Mutating an antibody Fv against a Trm112 family protein

The target is a Trm112 family protein from Actinomycetes, or possibly one domain of it. Its site is a patch of strands, loops and a little helix, where nonpolar and acidic side chains lie close together. Nothing here was measured in a lab: the structures are computed, and every effect is judged from the modelled interface.

Target sequence: MAGAPAGSGEPWREEWVRSLLRCPVDHAELRDVALADEVAGLACTDAGHRVAYPVIDGVPVLLVDDAVPLG

Starting binder: VH: QVQLVQSGAEVKKPGSSVKVSCKASGYIFRFYSINWVRQAPGQGLEWMGRVLAIHGSTDYAEKFKKRVTITADKSTSTAYMELSSLRSEDTAVYYCARSDQKTYSLPYWGQGTLVTVSS VL: EIVLTQSPDFQSVTPKEKVTITCSANSAVEYIYWYQQKPDQSPKLWVHGNTKLASGVPSRFSGSGSGTDFTLTINSLEAEDAATYYCHHVTRSSGTFGGGTKVEIK

Modelled complex:
């Protein structure tokens, strides 16, 4: 796409990286979601823990204080 | 809609410091960086540095690295640029601008803040 | 560090004529962004990633180039196009602007 860095800056999308990423609270697997303004997110798959973590500058921010509530 | 509103014009003496604010609205502040770009009268645009709001990490242009401090306050959605040891050549309009998260280009700009440094 | 050199510094051009602005990098870069700035206004993002016009930019503008050499073209100058144009290279942690090209109506 013109005007955007190519996907070379998205190591977090590689399958082996994704297999290592877990919710920092409950260690559940994470699934892709879209957050506001086209920001990528990784949502906790635990039904009782309704949060997602943003991906900022190509890096998943897997920190409790940075979690975005899912309604 | 994204909006960046900067503090008002300032007149400063050489040797002092100035701190310009940039209040952001219309987006999730912590997800983006705020850049500072200045423009001396009749001159071009000059990138000074940026702060990534989520963690407060900064990158500065080498020219300004020893005199500039850029910060972000997530609780007020406000970024600040402080330039110390002011000289007459620091007279300029100072802009804040929000980067695009994927390209880092600058689609949203504040209205600019004139800082005049005179004895 | 990347240095961007714009040429010319200044053009005074008859209406309806073609305007060509160049931006040369001291080493290869993947993307250049163009901004338009009118007097007493903030810059506006005008062309994304070498070639893609920002929303609302008239089709008389085009961007081209790759490697070290990039061009912004106005194929038929209109009065409202009088402005200063800047090229910009940016990464996650750095940015640099060209020196600007001022375009005036003759």
């Amino acid at each position: 796409m013109a005007g955007a860095p190519a996907g070379s800056g998205e190591p977090w999308r590689e399958e082996w990286v994704r297999s290592l990423l877990r919710c920092p609270v409950d260690h559940a697997e994470l699934r892709d979601v879209a957050l506001a303004d086209e920001v990528a997110g990784l949502a906790c798959t635990d039904a009782g823990h309704r949060v997602a973590y943003p991906v900022i500058d190509g890096v998943p921010v897997l920190l409790v204080d940075d979690a975005v509530p899912l309604g | 809609q994204v909006q960046l509103v900067q503090s008002g014009a300032e007149v400063k003496k050489p040797g002092s410091s100035v701190k310009v604010s940039c209040k952001a609205s219309g987006y999730i502040f912590r997800f983006y960086s705020i850049n500072w770009v200045r423009q001396a009268p009749g001159q071009g645009l000059e990138w000074m540095g940026r702060v990534l709001a989520i963690h407060g990490s900064t990158d500065y242009a080498e020219k300004f690295k020893k005199r500039v401090t850029i910060t972000a306050d997530k609780s007020t959605s406000t970024a600040y640029m402080e330039l110390s040891s002011l000289r007459s050549e620091d007279t300029a309009v100072y802009y804040c601008a929000r980067s695009d998260q994927k390209t880092y280009s600058l689609p949203y700009w504040g209205q600019g803040t004139l800082v005049t440094v005179s004895s | 560090e990347i240095v961007l050199t714009q040429s010319p510094d200044f053009q005074s051009v008859t209406p309806k004529e073609k305007v060509t602005i160049t931006c040369s990098a001291n080493s290869a870069v993947e993307y250049i962004y163009w901004y338009q700035q009118k007097p007493d206004q903030s810059p506006k993002l005008w062309v994304h990633g070498n070639t893609k016009l920002a929303s609302g930019v008239p089709s008389r503008f085009s961007g081209s180039g790759s490697g070290t050499d990039f061009t912004l073209t106005i194929n038929s100058l209109e009065a409202e196009d009088a402005a200063t144009y800047y090229c910009h290279h940016v990464t996650r942690s750095s940015g640099t602007f060209g020196g600007g090209t001022k375009v005036e109506i003759k």

Binder residues are marked VH or VL and numbered sequentially along each chain; unmarked residues belong to the target. Each mutant is made from, and compared with, the current lead, which at first is the starting binder.

If we mutate VH Gln101 to Phe and VH Lys102 to Val, does the binder hold the target any differently? Yes, its predicted hold weakens. VH Gln101 rested against Val39 and VH Lys102 grazed Glu38, but the mutant cannot be placed reliably. Greasy side chains may suit this acidic neighborhood poorly, though neither mutation can be blamed individually.

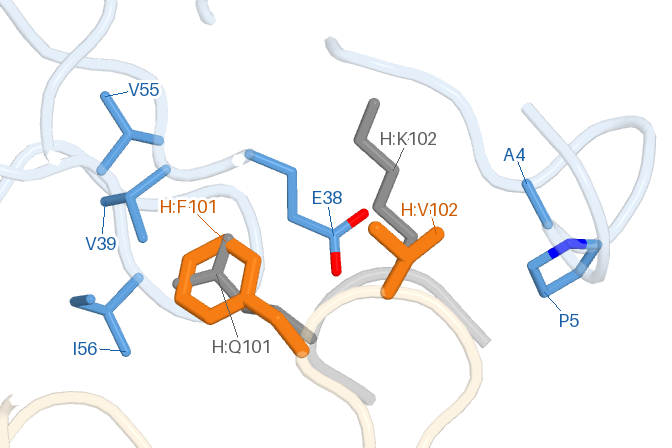
VH Gln101 to Phe and VH Lys102 to Val near Glu38 and Val39, with old side chains gray, new ones orange and target residues blue. Dashes in these pictures mark polar contacts in a single prediction; some don't hold up in repeat predictions, and the text doesn't count them.

What does VH Phe31 to Ile do to affinity? It reduces the predicted affinity. The ring lay against Leu35, Val39, Pro54, Ile56 and Val68, and with Ile no dependable binding arrangement emerges. Ile is also hydrophobic, but is probably too small and branched to cover this broad patch.

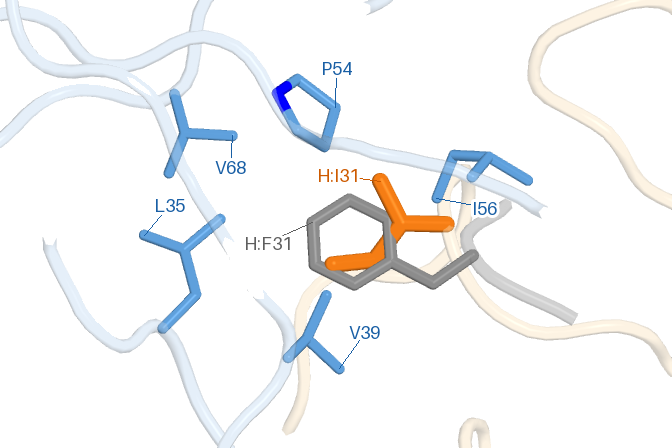
VH Phe31 to Ile beside Leu35, Val39, Pro54, Ile56 and Val68.

Should we keep or cut VH Phe31 to Gln together with VH Arg50 to Asn? Cut; modelled binding worsens. The pair removes both the ring from the nonpolar patch and the charge that formed a salt bridge with Asp57. Either loss could matter, and the mutant's placement is uncertain.

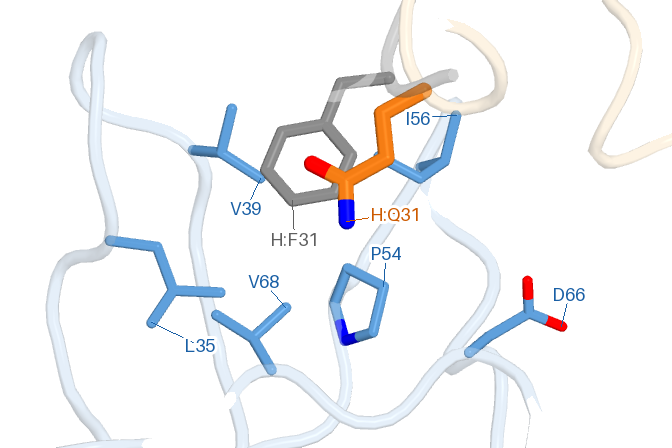
VH Phe31 to Gln beside Val39, Pro54 and Ile56.

Does VH Tyr32 to Trp weaken or strengthen the grip? Neither; the predicted grip is essentially unchanged. Tyr touched Val39 and hydrogen-bonded to the Asp37 backbone, whereas Trp leans on both without that bond. The larger ring may offset the loss, although VH Phe31 also leaves Leu35 and VH Thr103 leaves Pro5.

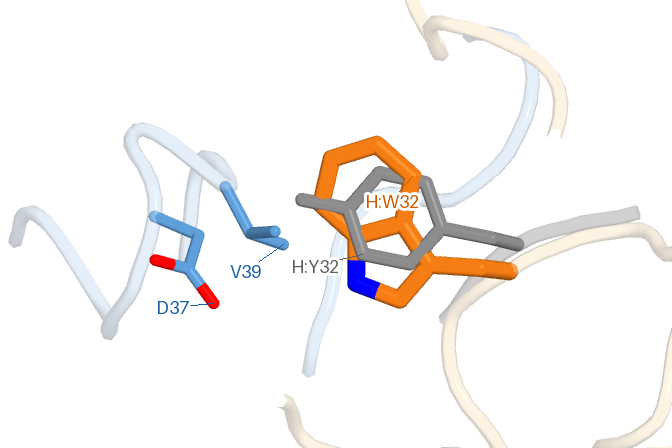
VH Tyr32 to Trp beside Asp37 and Val39.

Which way does affinity move with VL Gly95 to Pro? Nowhere; the computed affinity stays put. Neither residue steadily contacts the target. Elsewhere, VH Tyr104 gains Ala4 and Pro5, while the links from VH Tyr32 to Asp37, VH Arg50 to Asp57 and VH Ile54 to Ile56 disappear. Proline's rigidity may rearrange the loops without net benefit.

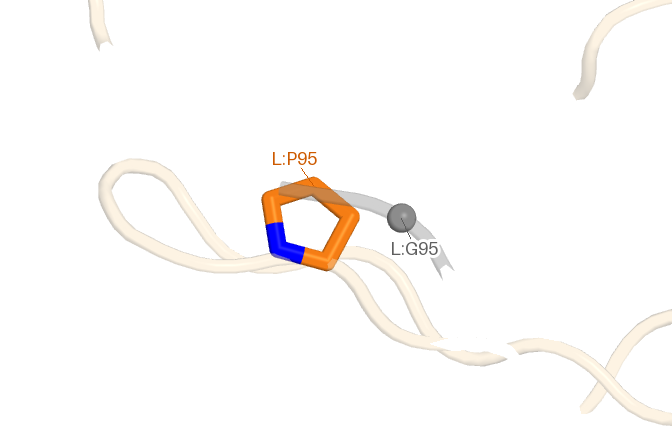
VL Gly95 to Pro, with no target residue close enough to show.

How would you expect VH Tyr32 to Lys to shift affinity? In neither direction; predicted affinity is about the same. Lys retains the hydrogen bond to the Asp37 backbone but gives up Val39. New polar contacts, including those from VH Ile28 to Asp37 and VH Arg30 to Asp66, may compensate. This position apparently needs no ring.

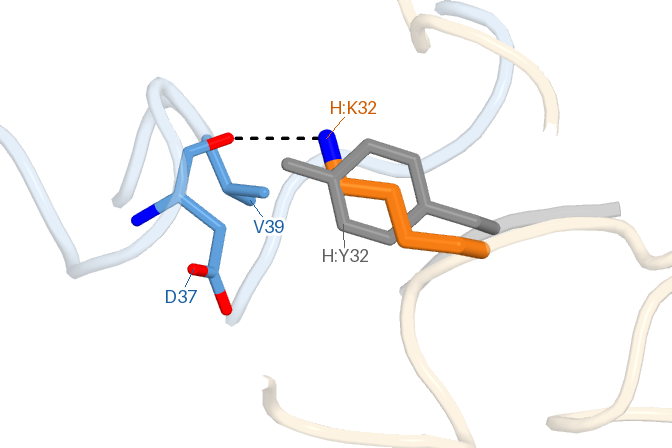
VH Tyr32 to Lys beside Asp37 and Val39.

If we swap VH Leu52 to Phe, does the hold change? Not really; it is predicted to be much as before. Leu sat against Ile56, but the mutant's position on the target is unresolved, so we cannot tell whether Phe does the same job.

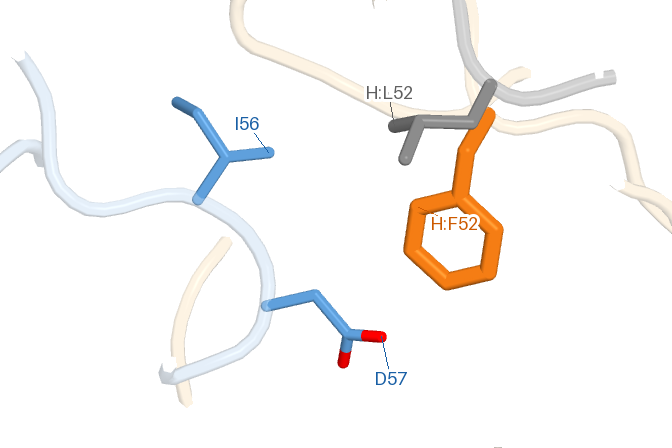
VH Leu52 to Phe near Ile56 and Asp57.

What do VH Phe31 to Tyr and VL Tyr31 to His together do to affinity? They leave the modelled affinity about level. The binder shifts, and VH Tyr31 keeps Val39, Pro54 and Ile56 but not Leu35 or Val68. VL His31 lacks the old contacts with Ala4 and Pro5. Given the earlier Ile result, an aromatic ring seems to be what VH position 31 needs.

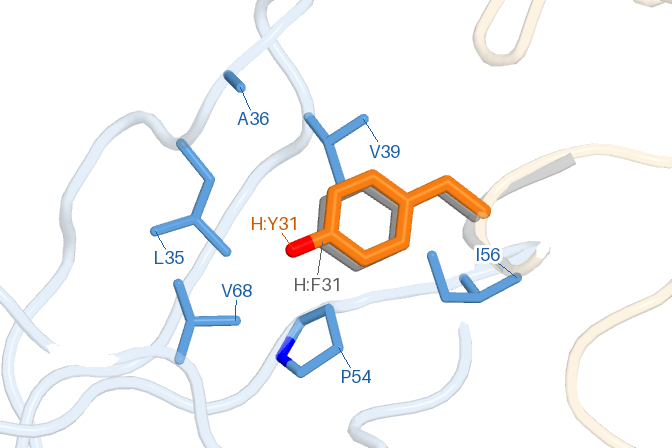
VH Phe31 to Tyr among Leu35, Val39, Pro54, Ile56 and Val68.

What is the call on VL Tyr31 to Leu: keep, cut or indifferent? Indifferent; computed binding is flat. Tyr touched Ala4 and Pro5 and hydrogen-bonded to the Ala4 backbone. Leu makes no lasting contact, and the binder repositions, suggesting that the target's N-terminal tail contributes little.

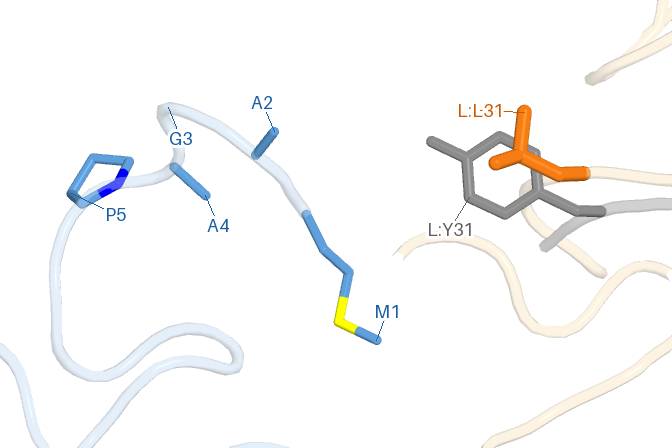
VL Tyr31 to Leu near Ala4 and Pro5.

Does VL Gly49 to Tyr tighten or loosen the grip? Neither, according to the prediction. Gly only brushed Ala2 and Gly3. Tyr reaches Pro5, but VH Thr103 loses that same residue, so one tail contact seems simply to replace another. The starting binder remains the current lead.

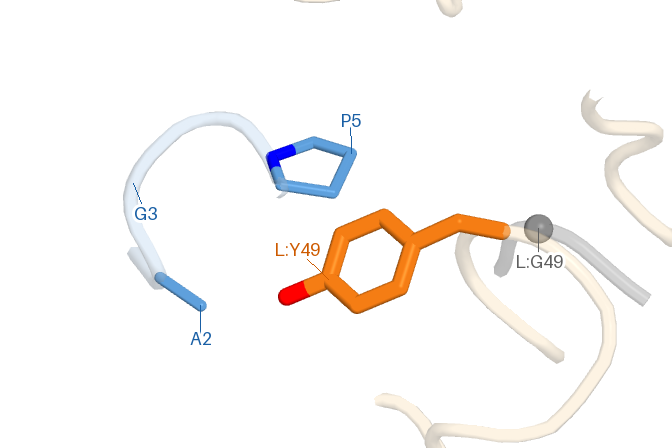
VL Gly49 to Tyr near Ala2, Gly3 and Pro5.

In which direction does affinity move with VH His55 to Phe? Upward, by a large predicted margin. His only skimmed Val61, Leu63 and Asp66, whereas Phe settles onto Ile56, Val59 and Val61, probably burying that nonpolar surface better than a polar ring can. Salt bridges also form from VH Arg30 to Asp66 and VH Arg98 to Asp37, although VH Asp100 now sits near the like-charged Glu38. This mutant becomes the current lead.

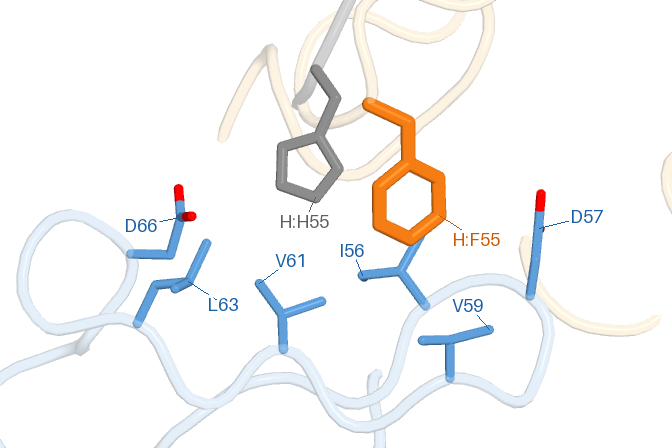
VH His55 to Phe beside Ile56, Val59 and Val61.

What shift would you predict for VH Gln101 to Ala? Upward; modelled affinity rises. In the current lead, Gln lies against Ile56, while Ala nestles against Glu38 instead. A short side chain may let the loop fit more comfortably there. The mutation is carried forward.

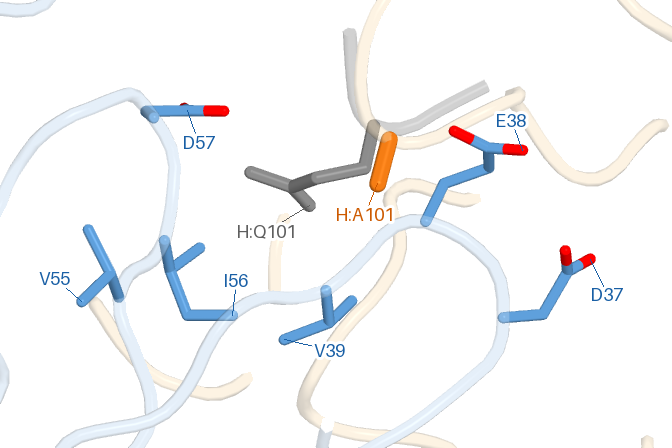
VH Gln101 to Ala near Glu38, Val39 and Ile56.

If we mutate VH Asp100 to Tyr and VH Lys102 to Asn, does the binder hold on differently? Yes, its predicted hold is far weaker, and no trustworthy arrangement is found. Both original residues sat by Glu38. Tyr removes a repelling charge but may be too bulky, while Asn gives up a positive charge beside the acid. Their effects cannot be separated.

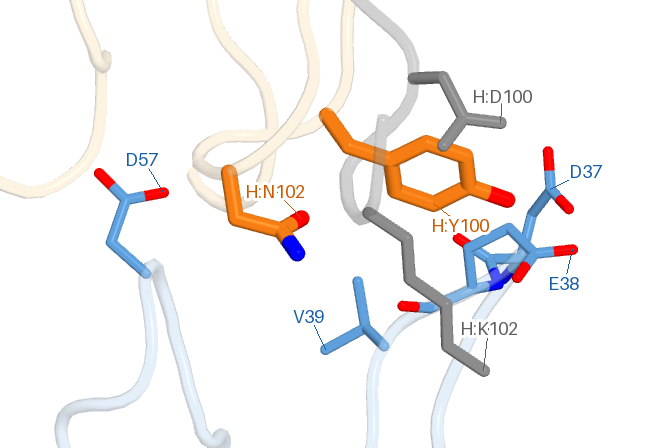
VH Asp100 to Tyr and VH Lys102 to Asn, overlaid on the current lead's pose near Asp37 and Glu38.

What do VH Gly56 to Asp and VH Asp100 to Ser do to affinity? They raise the computed affinity. VH position 56 has no steady target contact before or after. VH Ser100 replaces the like-charge pairing with a hydrogen bond to Glu38, and the VH Ala101 backbone adds another. That is a plausible explanation, but neither mutation is tested alone. Both enter the current lead.

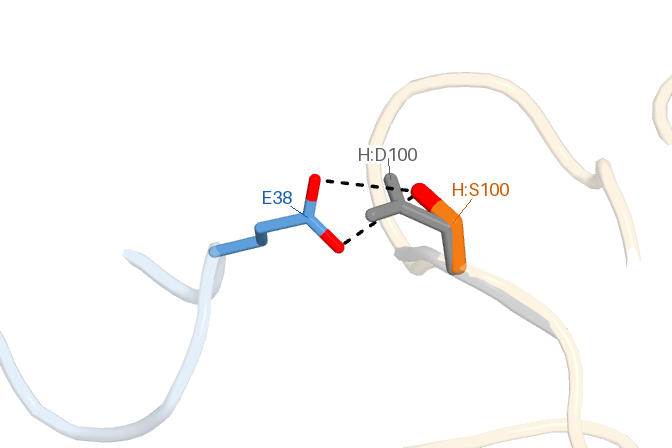
VH Asp100 to Ser beside Glu38.

Do we keep or cut VH Ser100 to His? Cut; predicted binding worsens. His presses against Glu38, but the hydrogen bonds from VH Ser100 and the VH Ala101 backbone are gone. The ring is probably too large for that geometry, and new tail contacts with Met1 and Gly3 do not compensate.

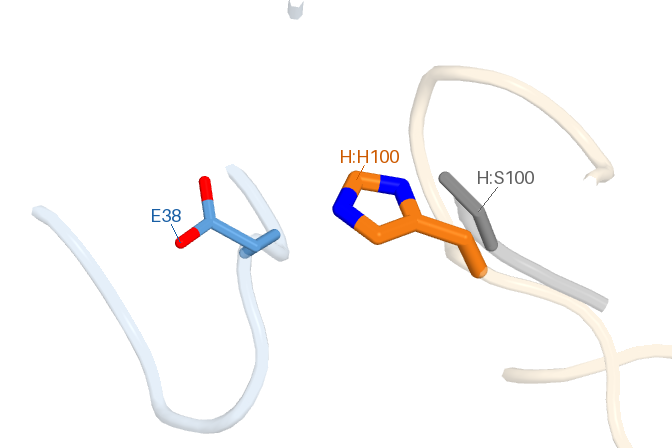
VH Ser100 to His beside Glu38.

Does VH Arg30 to Leu weaken or strengthen the grip? It greatly weakens the modelled grip. Arg formed a salt bridge with Asp66 and hydrogen-bonded to its backbone; Leu can do neither and scarcely reaches it. The binder shifts, and VH Tyr32 and VH Arg98 lose contacts with Asp37, suggesting that the arginine anchors the wider interface.

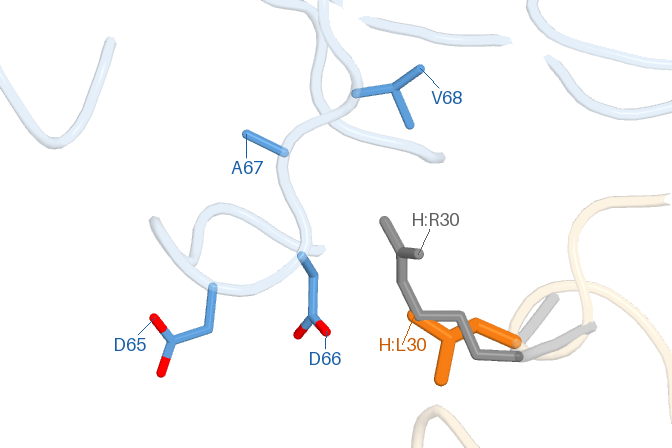
VH Arg30 to Leu near Asp65, Asp66 and Val68.

The best design carries VH His55 to Phe, VH Gly56 to Asp, VH Asp100 to Ser and VH Gln101 to Ala. Its interface is modelled with confidence, and it is predicted to bind far better than the starting binder.

Final binder: VH: QVQLVQSGAEVKKPGSSVKVSCKASGYIFRFYSINWVRQAPGQGLEWMGRVLAIFDSTDYAEKFKKRVTITADKSTSTAYMELSSLRSEDTAVYYCARSSAKTYSLPYWGQGTLVTVSS VL: EIVLTQSPDFQSVTPKEKVTITCSANSAVEYIYWYQQKPDQSPKLWVHGNTKLASGVPSRFSGSGSGTDFTLTINSLEAEDAATYYCHHVTRSSGTFGGGTKVEIK

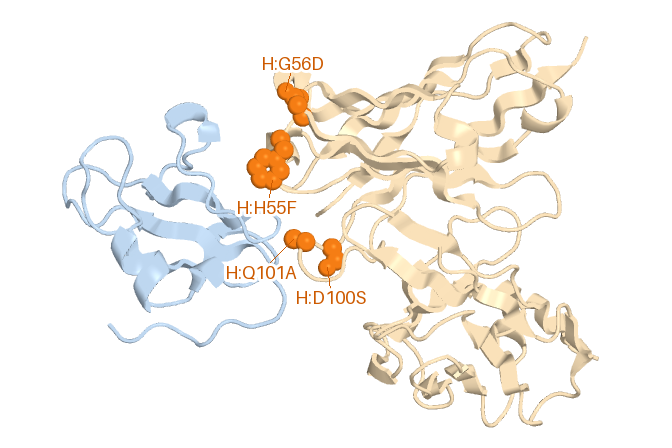
The final complex, with the target pale blue, the binder pale orange and the mutated side chains as orange spheres.

Against this target, the predictions favor covering the nonpolar surface with aromatic rings: VH Phe31 over Leu35, Val39, Pro54, Ile56 and Val68, and VH Phe55 over Ile56, Val59 and Val61. VH Leu52 and VH Ile54 add hydrophobic contact around Ile56.

At the acidic rim, they favor positive or hydrogen-bonding partners. VH Arg30 pairs with Asp66, VH Arg98 with Asp37, and VH Tyr104 with Asp57. Beside Glu38, small residues appear to fit best, with Ser at VH position 100 and Ala at VH position 101, next to the retained VH Lys102.

The predictions argue against removing the ring at VH position 31 or the arginine at VH position 30, and against bulk, and probably negative charge, at VH position 100. VH position 32 tolerates variety, while the VL mutations near the target's tail bring no predicted gain.